Substitutions in a minibinder against an Edaphocola thioredoxin family protein

The target is a thioredoxin family protein from Edaphocola.

Target sequence: MSTFISGLISLLLLMAPPDKQHLSRFTEQASKEHKYIAVYFSGSDWCSHCHYFNNHVLQKDSIQQLINTYYVYYNADFPQRKKLPPEDKQLNDAWAEVLNPDGVFPMLVICDEQLQVKSRITRAHAIEAVTDTLKKYSNW

Starting binder sequence: DEIIRRLEDNLRIARVSREYASREDARNLSRVEEQLERILRRYLRMKRAGSPWLPYYEAELRGKLEVYRIVLDIIAYMLLGPEAFRRLVQ

Co-folded model of the target and the binder:
Amino acid sequence: MSTFISGLISLLLLMAPPDKQHLSRFTEQASKEHKYIAVYFSGSDWCSHCHYFNNHVLQKDSIQQLINTYYVYYNADFPQRKKLPPEDKQLNDAWAEVLNPDGVFPMLVICDEQLQVKSRITRAHAIEAVTDTLKKYSNW
Amino acid sequence: DEIIRRLEDNLRIARVSREYASREDARNLSRVEEQLERILRRYLRMKRAGSPWLPYYEAELRGKLEVYRIVLDIIAYMLLGPEAFRRLVQ
């Protein structure tokens, strides 16, 4: 009787896996390593400006070196044609809720381990400004 | 708005059901309410912002809200009984 009702309630609780758990992996790593978090929001199969930003900004050797050395990095991709594994979709949706509620693409967000946004970098920023921003937060 | 109405209906069913539940089940129903409230806040935020992601989130929500409703109806029926349940869901 009460066991059955309790089981049904538990099924509902399982429908929404905790977003905190997915993000805590990154915030704990950032805290432990004393690094800021850099999250790139992209639409890999529809967003031509994201392809440009990735290929001509993010993939520059100097920018790659800054990101790989000083940041906990994650690419939150939002494809329209291919399907992501559910865990990746849930993680990307969790990042978007916290860092990109307005759905701006492309966007590179720098935040701390408490998820406080420090900078938002969009396609409107010159590569020199992107570089300066990454250098500013490279020593936490 | 259809999504908002379905969220509010699910919240109302959960809230009424909690009043009839044992202490432990009421605590867990409160957690279900918190999940639905978080979904409603995110949905409203995306609508106000004019988010290009809104249609994708709406598609996901329609499926989720249907499952919430089916299970909440069963819970409410079992906790309230047929007469009170009928009044609850009209």

Nothing here has been measured: all structures and effects on binding are computed predictions.

1. The binder bearing N28Q, R38M and Y68M is predicted to stick to the target worse than the parent sequence, here the starting design. Gln28 still touches target Leu13, and Met68 covers target Leu12 and Met15 as the tyrosine did, while Met38 gives up a marginal contact with target Glu97. Binder Gln35 also loses its packing and backbone hydrogen bond with target Leu13. That may contribute, but no single substitution can be blamed.

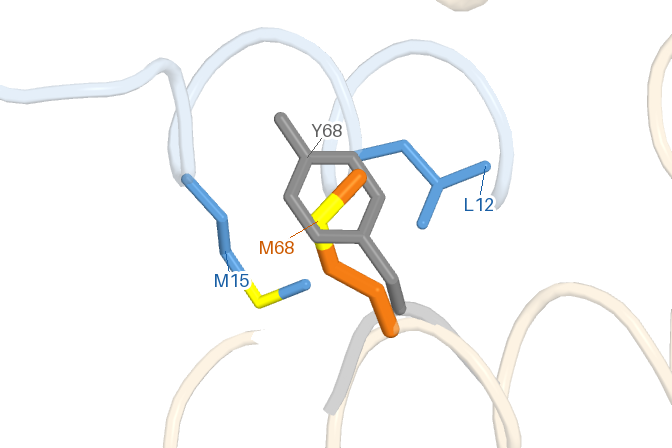
Y68M beside target Leu12 and Met15, with the old binder laid onto the new pose, the old side chain gray, the new one orange and target residues blue. Dashes in these pictures mark polar contacts in a single prediction; the text follows the consensus of the predictions, so the two can differ.

2. After R42E, the predicted affinity is about the same. Arg42, on binder helix 2, rests against target Glu97, so the glutamate puts two negative charges close together. Meanwhile binder Trp53 gains a hydrogen bond to the backbone of target Asn100 and a contact with target Pro101, which may offset the repulsion. The substitution is not kept.

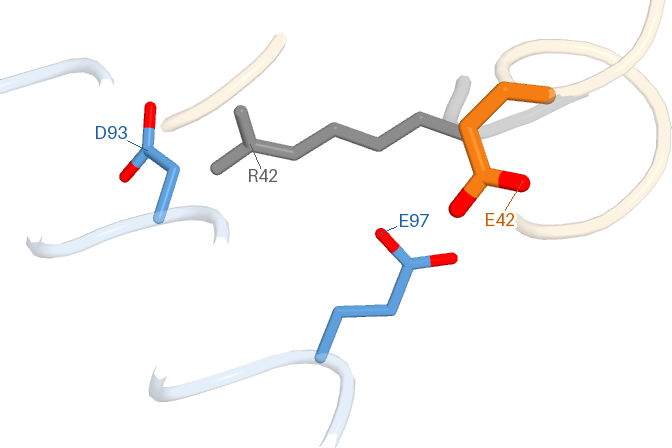
R42E with target Asp93 and Glu97.

3. Here R31Q keeps modelled binding roughly steady. Arg31 on helix 2 lies against target Leu13, which the shorter glutamine hardly reaches. That contact seems to be worth little, and the parent sequence stays as it is.

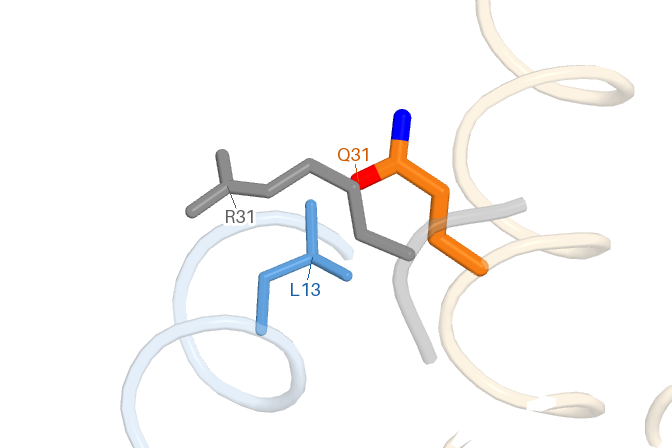
R31Q next to target Leu13.

4. In the prediction, N28W with L72Y appears to compromise binding. In the parent, Asn28 on helix 2 meets target Leu13 and Leu72 on helix 3 meets target Leu12. Two large aromatic rings might crowd this target helix, but the mutant cannot be placed reliably, so its contacts are unknown.

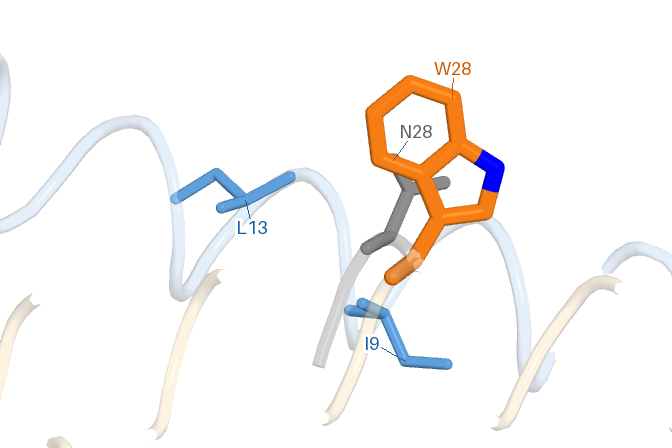
N28W with target Ile9 and Leu13.

5. The N28V mutant is expected to engage the target less strongly than the parent sequence does. A hydrophobic residue beside target Leu13 sounds reasonable, yet no dependable binding arrangement emerges. Valine branches close to the backbone and may fit this spot in the helix poorly, though there are no contacts to confirm that.

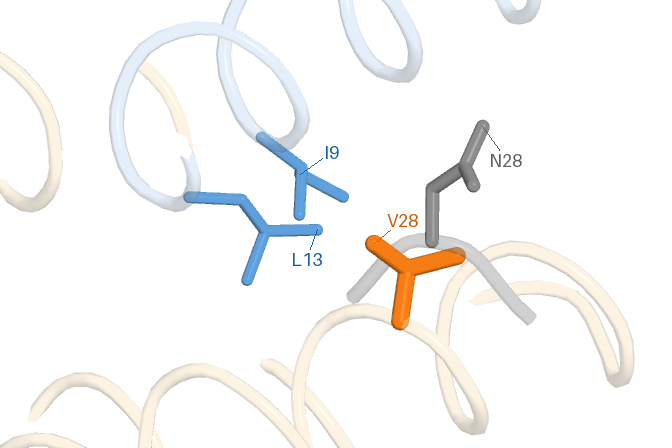
N28V with target Ile9 and Leu13.

6. For K64W, the model gives essentially unaltered binding. Lys64 on helix 3 lies against target Met15, whereas the tryptophan reaches target Pro17. Binder Glu60 loses its salt bridge to target Lys89 but touches target Pro18, and binder Trp53 gains a hydrogen bond to the backbone of target Asn100. The gains and losses plausibly cancel, and Lys64 stays.

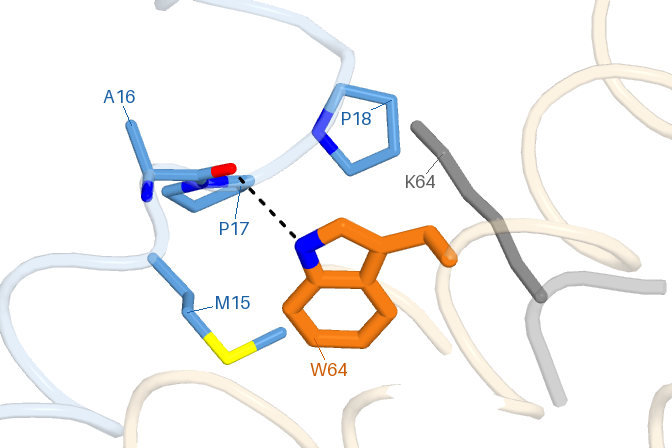
K64W alongside target Met15, Ala16, Pro17 and Pro18.

7. The binder bearing D25A, R45E and I75R is predicted to stick far worse than the parent sequence, and its placement is uncertain. Alanine cannot make the hydrogen bond from Asp25 to target Ser6, and arginine brings a charge to where Ile75 nestles against target Leu8 and Ile9. Either could be costly. Arg45 only grazes target Pro101 in this parent, but its charge reversal may matter too.

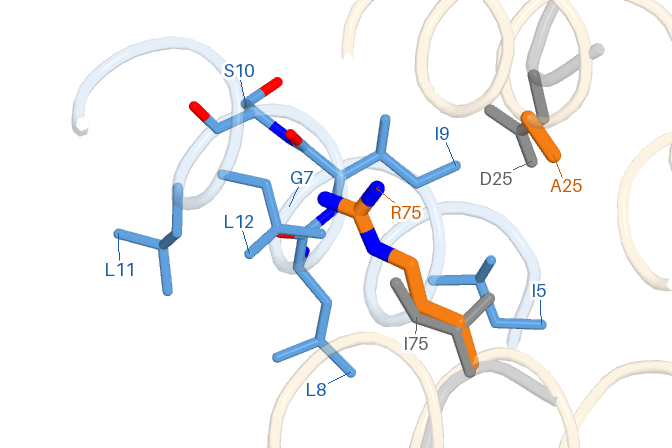
D25A and I75R, with the mutant laid onto the earlier design's pose, near target Ile5, Leu8, Ile9 and Leu12.

8. After L29V, Y68A and L72I, the computed affinity is much lower, with no trustworthy arrangement of the complex. In the parent, Leu29 covers target Ile9, Tyr68 covers target Leu12 and Met15, and Leu72 also meets that Leu12. Shrinking or reshaping all three probably leaves gaps against the target's hydrophobic helix.

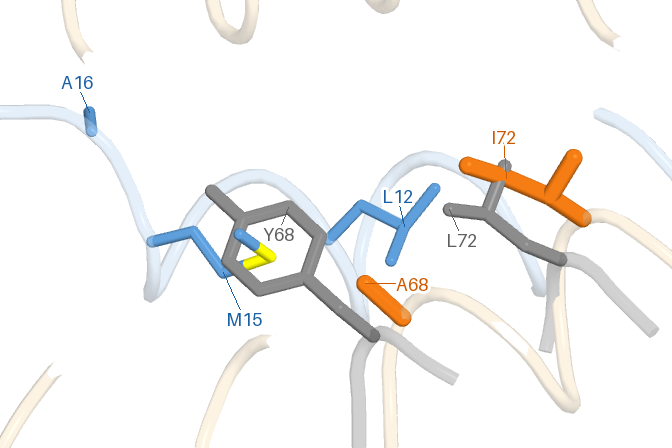
Y68A and L72I with target Leu12, Met15 and Ala16.

9. Here A84E raises predicted binding by a large margin, and the mutant becomes the parent sequence. Position 84, on helix 4, has no lasting target contact before or after. The differences are on helix 2: Arg38 meets target Pro17, Arg45 forms a salt bridge with target Asp102, and Met46 leans on the same aspartate. Packing is lost between binder Arg42 and target Glu97, and between binder Trp53 and target Gly103. The contacts do not explain how the distant glutamate brings this about.

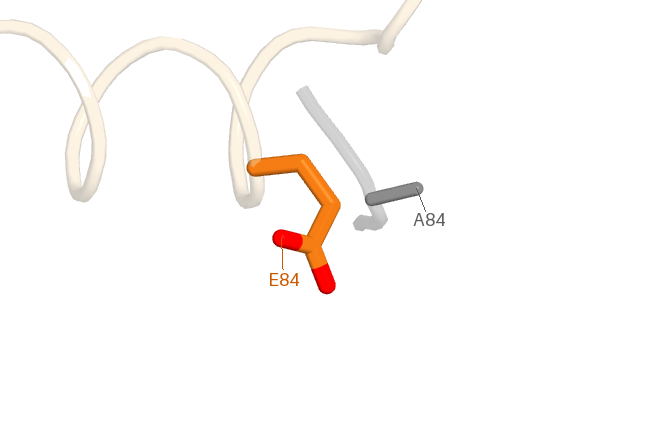
A84E, with no target residue close enough to be drawn.

10. As modelled, the combination of D25R, M46G and K64Q appears to compromise binding severely, leaving no reliable placement. It replaces the aspartate that bonds to target Ser6, the methionine lying on target Asp102 and Gly103, and the lysine against target Met15. Three separate parts of the interface change, so the cost cannot be divided among them.

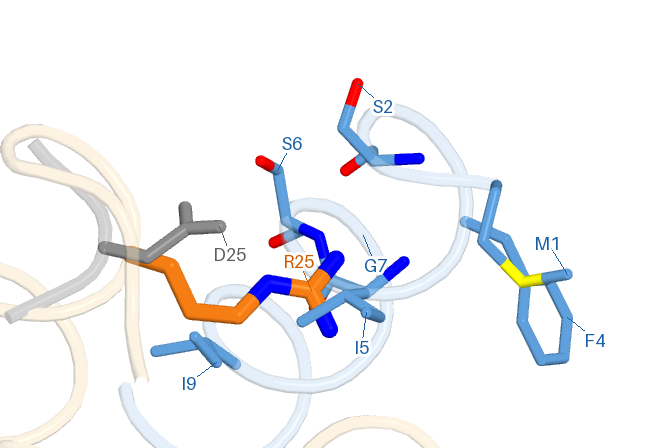
D25R, with the mutant laid onto the earlier design's pose, near target Ser2, Ile5, Ser6 and Ile9.

11. The mutant with N28G and P55D is predicted to engage the target more strongly than the parent sequence, and both substitutions are carried forward. Gly28 only brushes target Ile9 and Leu13, while position 55 on helix 3 stays without a stable contact. Binder Gln35 moves its hydrogen bond from the backbone of target Leu13 to that of Leu12. Binder Ile39 and Arg42 gain packing with target Pro17 and Glu97, respectively, although binder Tyr56 leaves target Trp46. Less bulk at 28 may let helix 2 settle, which would fit the glutamine, tryptophan and valine results, but P55D could also contribute.

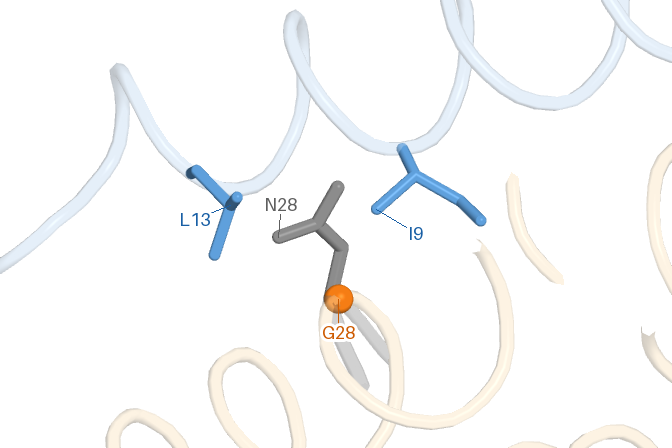
N28G with target Ile9 and Leu13.

12. For R42K with Y56F, the model gives greatly impaired binding. In this parent, Arg42 pairs with target Glu97, touches target Pro101 and hydrogen bonds to the backbone of target Asn100. Lysine keeps the charge but none of these contacts, perhaps because it lacks arginine's broad, multi-donor head. The ring at 56 moves from target Gln80 to Lys89, and binder Arg38 and Arg45 lose their salt bridges to target Glu97 and Asp102. Both substitutions look conservative, and either may be responsible.

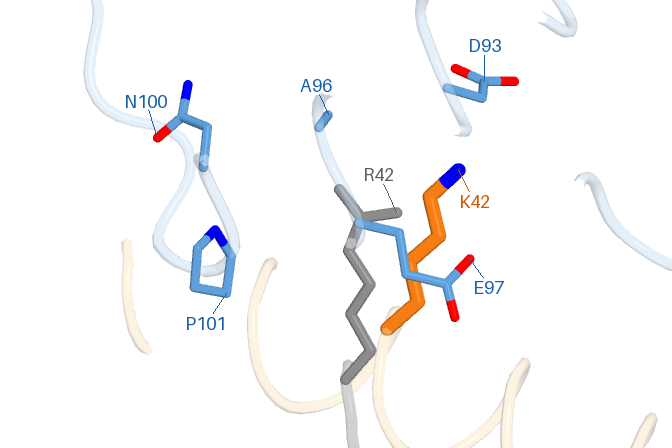
R42K among target Asp93, Ala96, Glu97, Asn100 and Pro101.

13. The binder bearing S17T, E19R and W53Y is expected to stick better than the parent sequence, which it replaces. Positions 17 and 19 on helix 1 have no persistent target contact in either form. Tyr53 on helix 3 keeps the tryptophan's contacts with target Phe78 and Phe105 and adds target Trp46. The smaller ring may suit this aromatic cluster, though it is not tested alone. The gain comes despite binder Arg42 losing its bond to target Asn100 and binder Met78 leaving target Met1.

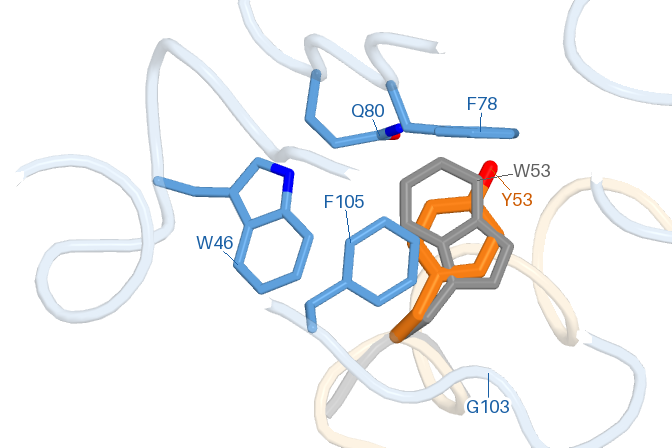
W53Y with target Trp46, Phe78, Gln80, Gly103 and Phe105.

14. After D25E and R31Q, the computed affinity is about the same. Glu25 loses the hydrogen bond to target Ser6 but touches target Ile5 as well as Ile9, possibly a fair exchange. Gln31 again scarcely reaches target Leu13, and binder Arg42 loses a bond to the backbone of target Pro101. Neither substitution is kept.

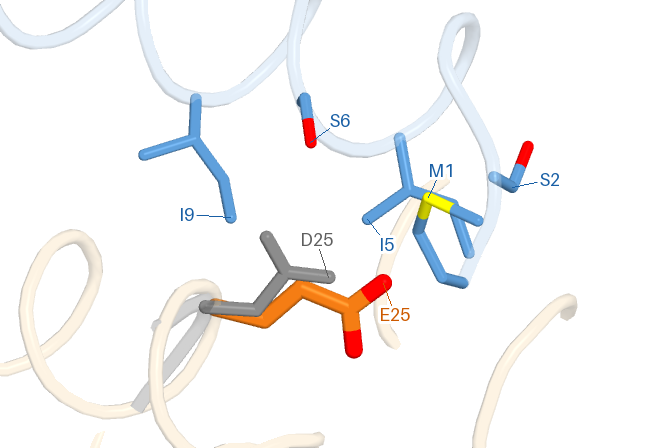
D25E near target Met1, Ser2, Ile5, Ser6 and Ile9.

15. Here R31M and Y53K lower predicted binding sharply. Met31 maintains the contact with target Leu13, but Lys53 abandons target Trp46, Phe78 and Phe105. The binder shifts: its Arg38 and Ile39 come off target Pro17, and Arg38 pairs with target Asp19. Since position 31 tolerates glutamine, the missing aromatic ring is the likelier cause.

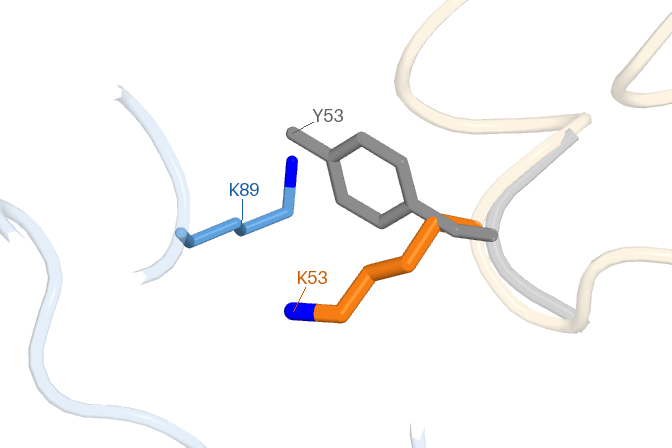
Y53K with target Lys89, the old binder laid onto the new pose.

16. In the prediction, D25R, E60V and Y68H together appear to compromise binding badly, and the complex is too uncertain to read contacts from. The mutant gives up the aspartate that bonds to target Ser6, and valine cannot replace the salt bridge from Glu60 to target Lys89. Histidine also offers a smaller, more polar ring to target Leu12 and Met15. Both mutants containing D25R fare poorly, but neither isolates it.

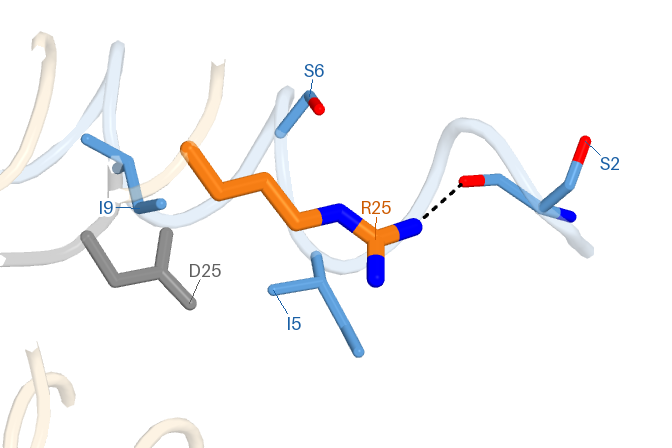
D25R with target Ser2, Ile5, Ser6 and Ile9.

17. The mutant with Y68W, L72I and L79F, all on helix 3, is computed to engage the target less strongly than the parent sequence. Trp68 still covers target Leu12 and Met15 and Phe79 still meets target Ile5, but Ile72 nearly loses that Leu12. Binder Gln35 and Arg42 lose packing with target Leu13 and Glu97, although binder Arg38 gains a bond to the backbone of target Pro18. Shape seems to matter on this face as well as hydrophobicity.

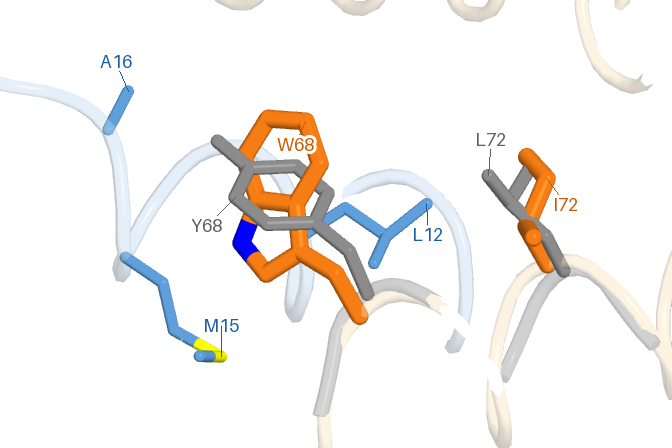
Y68W and L72I with target Leu12, Met15 and Ala16.

18. For R45Y, the model gives strongly impaired binding. The tyrosine on helix 2 still rests on target Pro101 but cannot form the arginine's salt bridge with target Asp102. Binder Arg38 and Ile39 also leave target Pro17, and new polar contacts from binder Gln35 and Arg42 to target Ala16 and Asp93 do not make up the difference. As a single substitution, this is good reason to infer that the charge pair helps hold helix 2 in place.

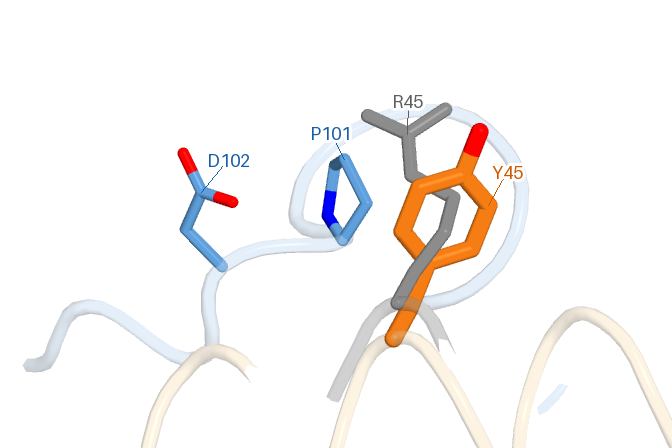
R45Y beside target Pro101 and Asp102.

19. The binder bearing R42D, Y56K and I75T is predicted to stick far worse than the parent sequence, with no dependable placement. Asp42 puts an acid where arginine pairs with target Glu97, Lys56 removes a ring from target Trp46 and Gln80, and Thr75 brings a hydroxyl toward target Leu8 and Ile9. An acid at 42 is tolerated in the starting design, so charge reversal alone need not be the explanation.

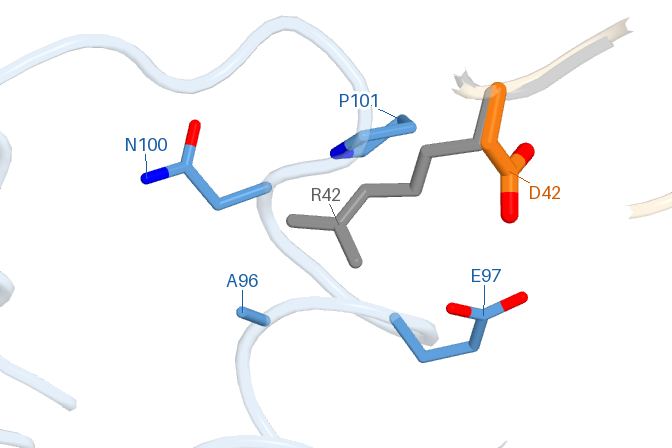
R42D, with the mutant laid onto the earlier design's pose, near target Ala96, Glu97, Asn100 and Pro101.

The best design overall is mutant 13, which carries S17T, E19R, N28G, W53Y, P55D and A84E. It is predicted to bind far better than the starting design, and its interface is modelled with confidence.

Final binder sequence: DEIIRRLEDNLRIARVTRRYASREDARGLSRVEEQLERILRRYLRMKRAGSPYLDYYEAELRGKLEVYRIVLDIIAYMLLGPEEFRRLVQ

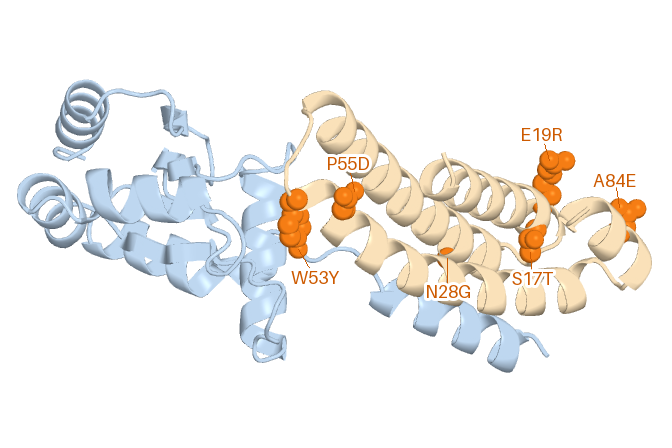
The whole final complex, with the target pale blue, the binder pale orange and side chains that differ from the start as orange spheres.

Against the target's hydrophobic helix, from Phe4 to Met15, the predictions favor a closely fitted nonpolar face: binder Leu29, Val32, Val67, Tyr68, Val71, Leu72, Ile74, Ile75, Met78 and Leu79. Mutants that resize this face or make it polar all fare worse, though each carries several substitutions. At its edge, the favored binders have an acid at 25 and glycine at 28, while 31 accepts arginine or glutamine.

Along the target's acidic stretch, the predictions favor arginines: binder Arg38 and Arg42 for target Glu97 and, most directly supported, Arg45 for target Asp102. They also favor aromatic rings near target Trp46, Phe78 and Phe105, with binder Tyr53 touching all three and Tyr56 alongside. Away from the interface, binder Glu84 gives a large predicted gain for reasons that remain unclear. The changes the predictions discourage are bulky or branched residues at 28 and loss of the charge at 45, and, less certainly, arginine at 25, lysine at 42 or 53, and polar residues at 75.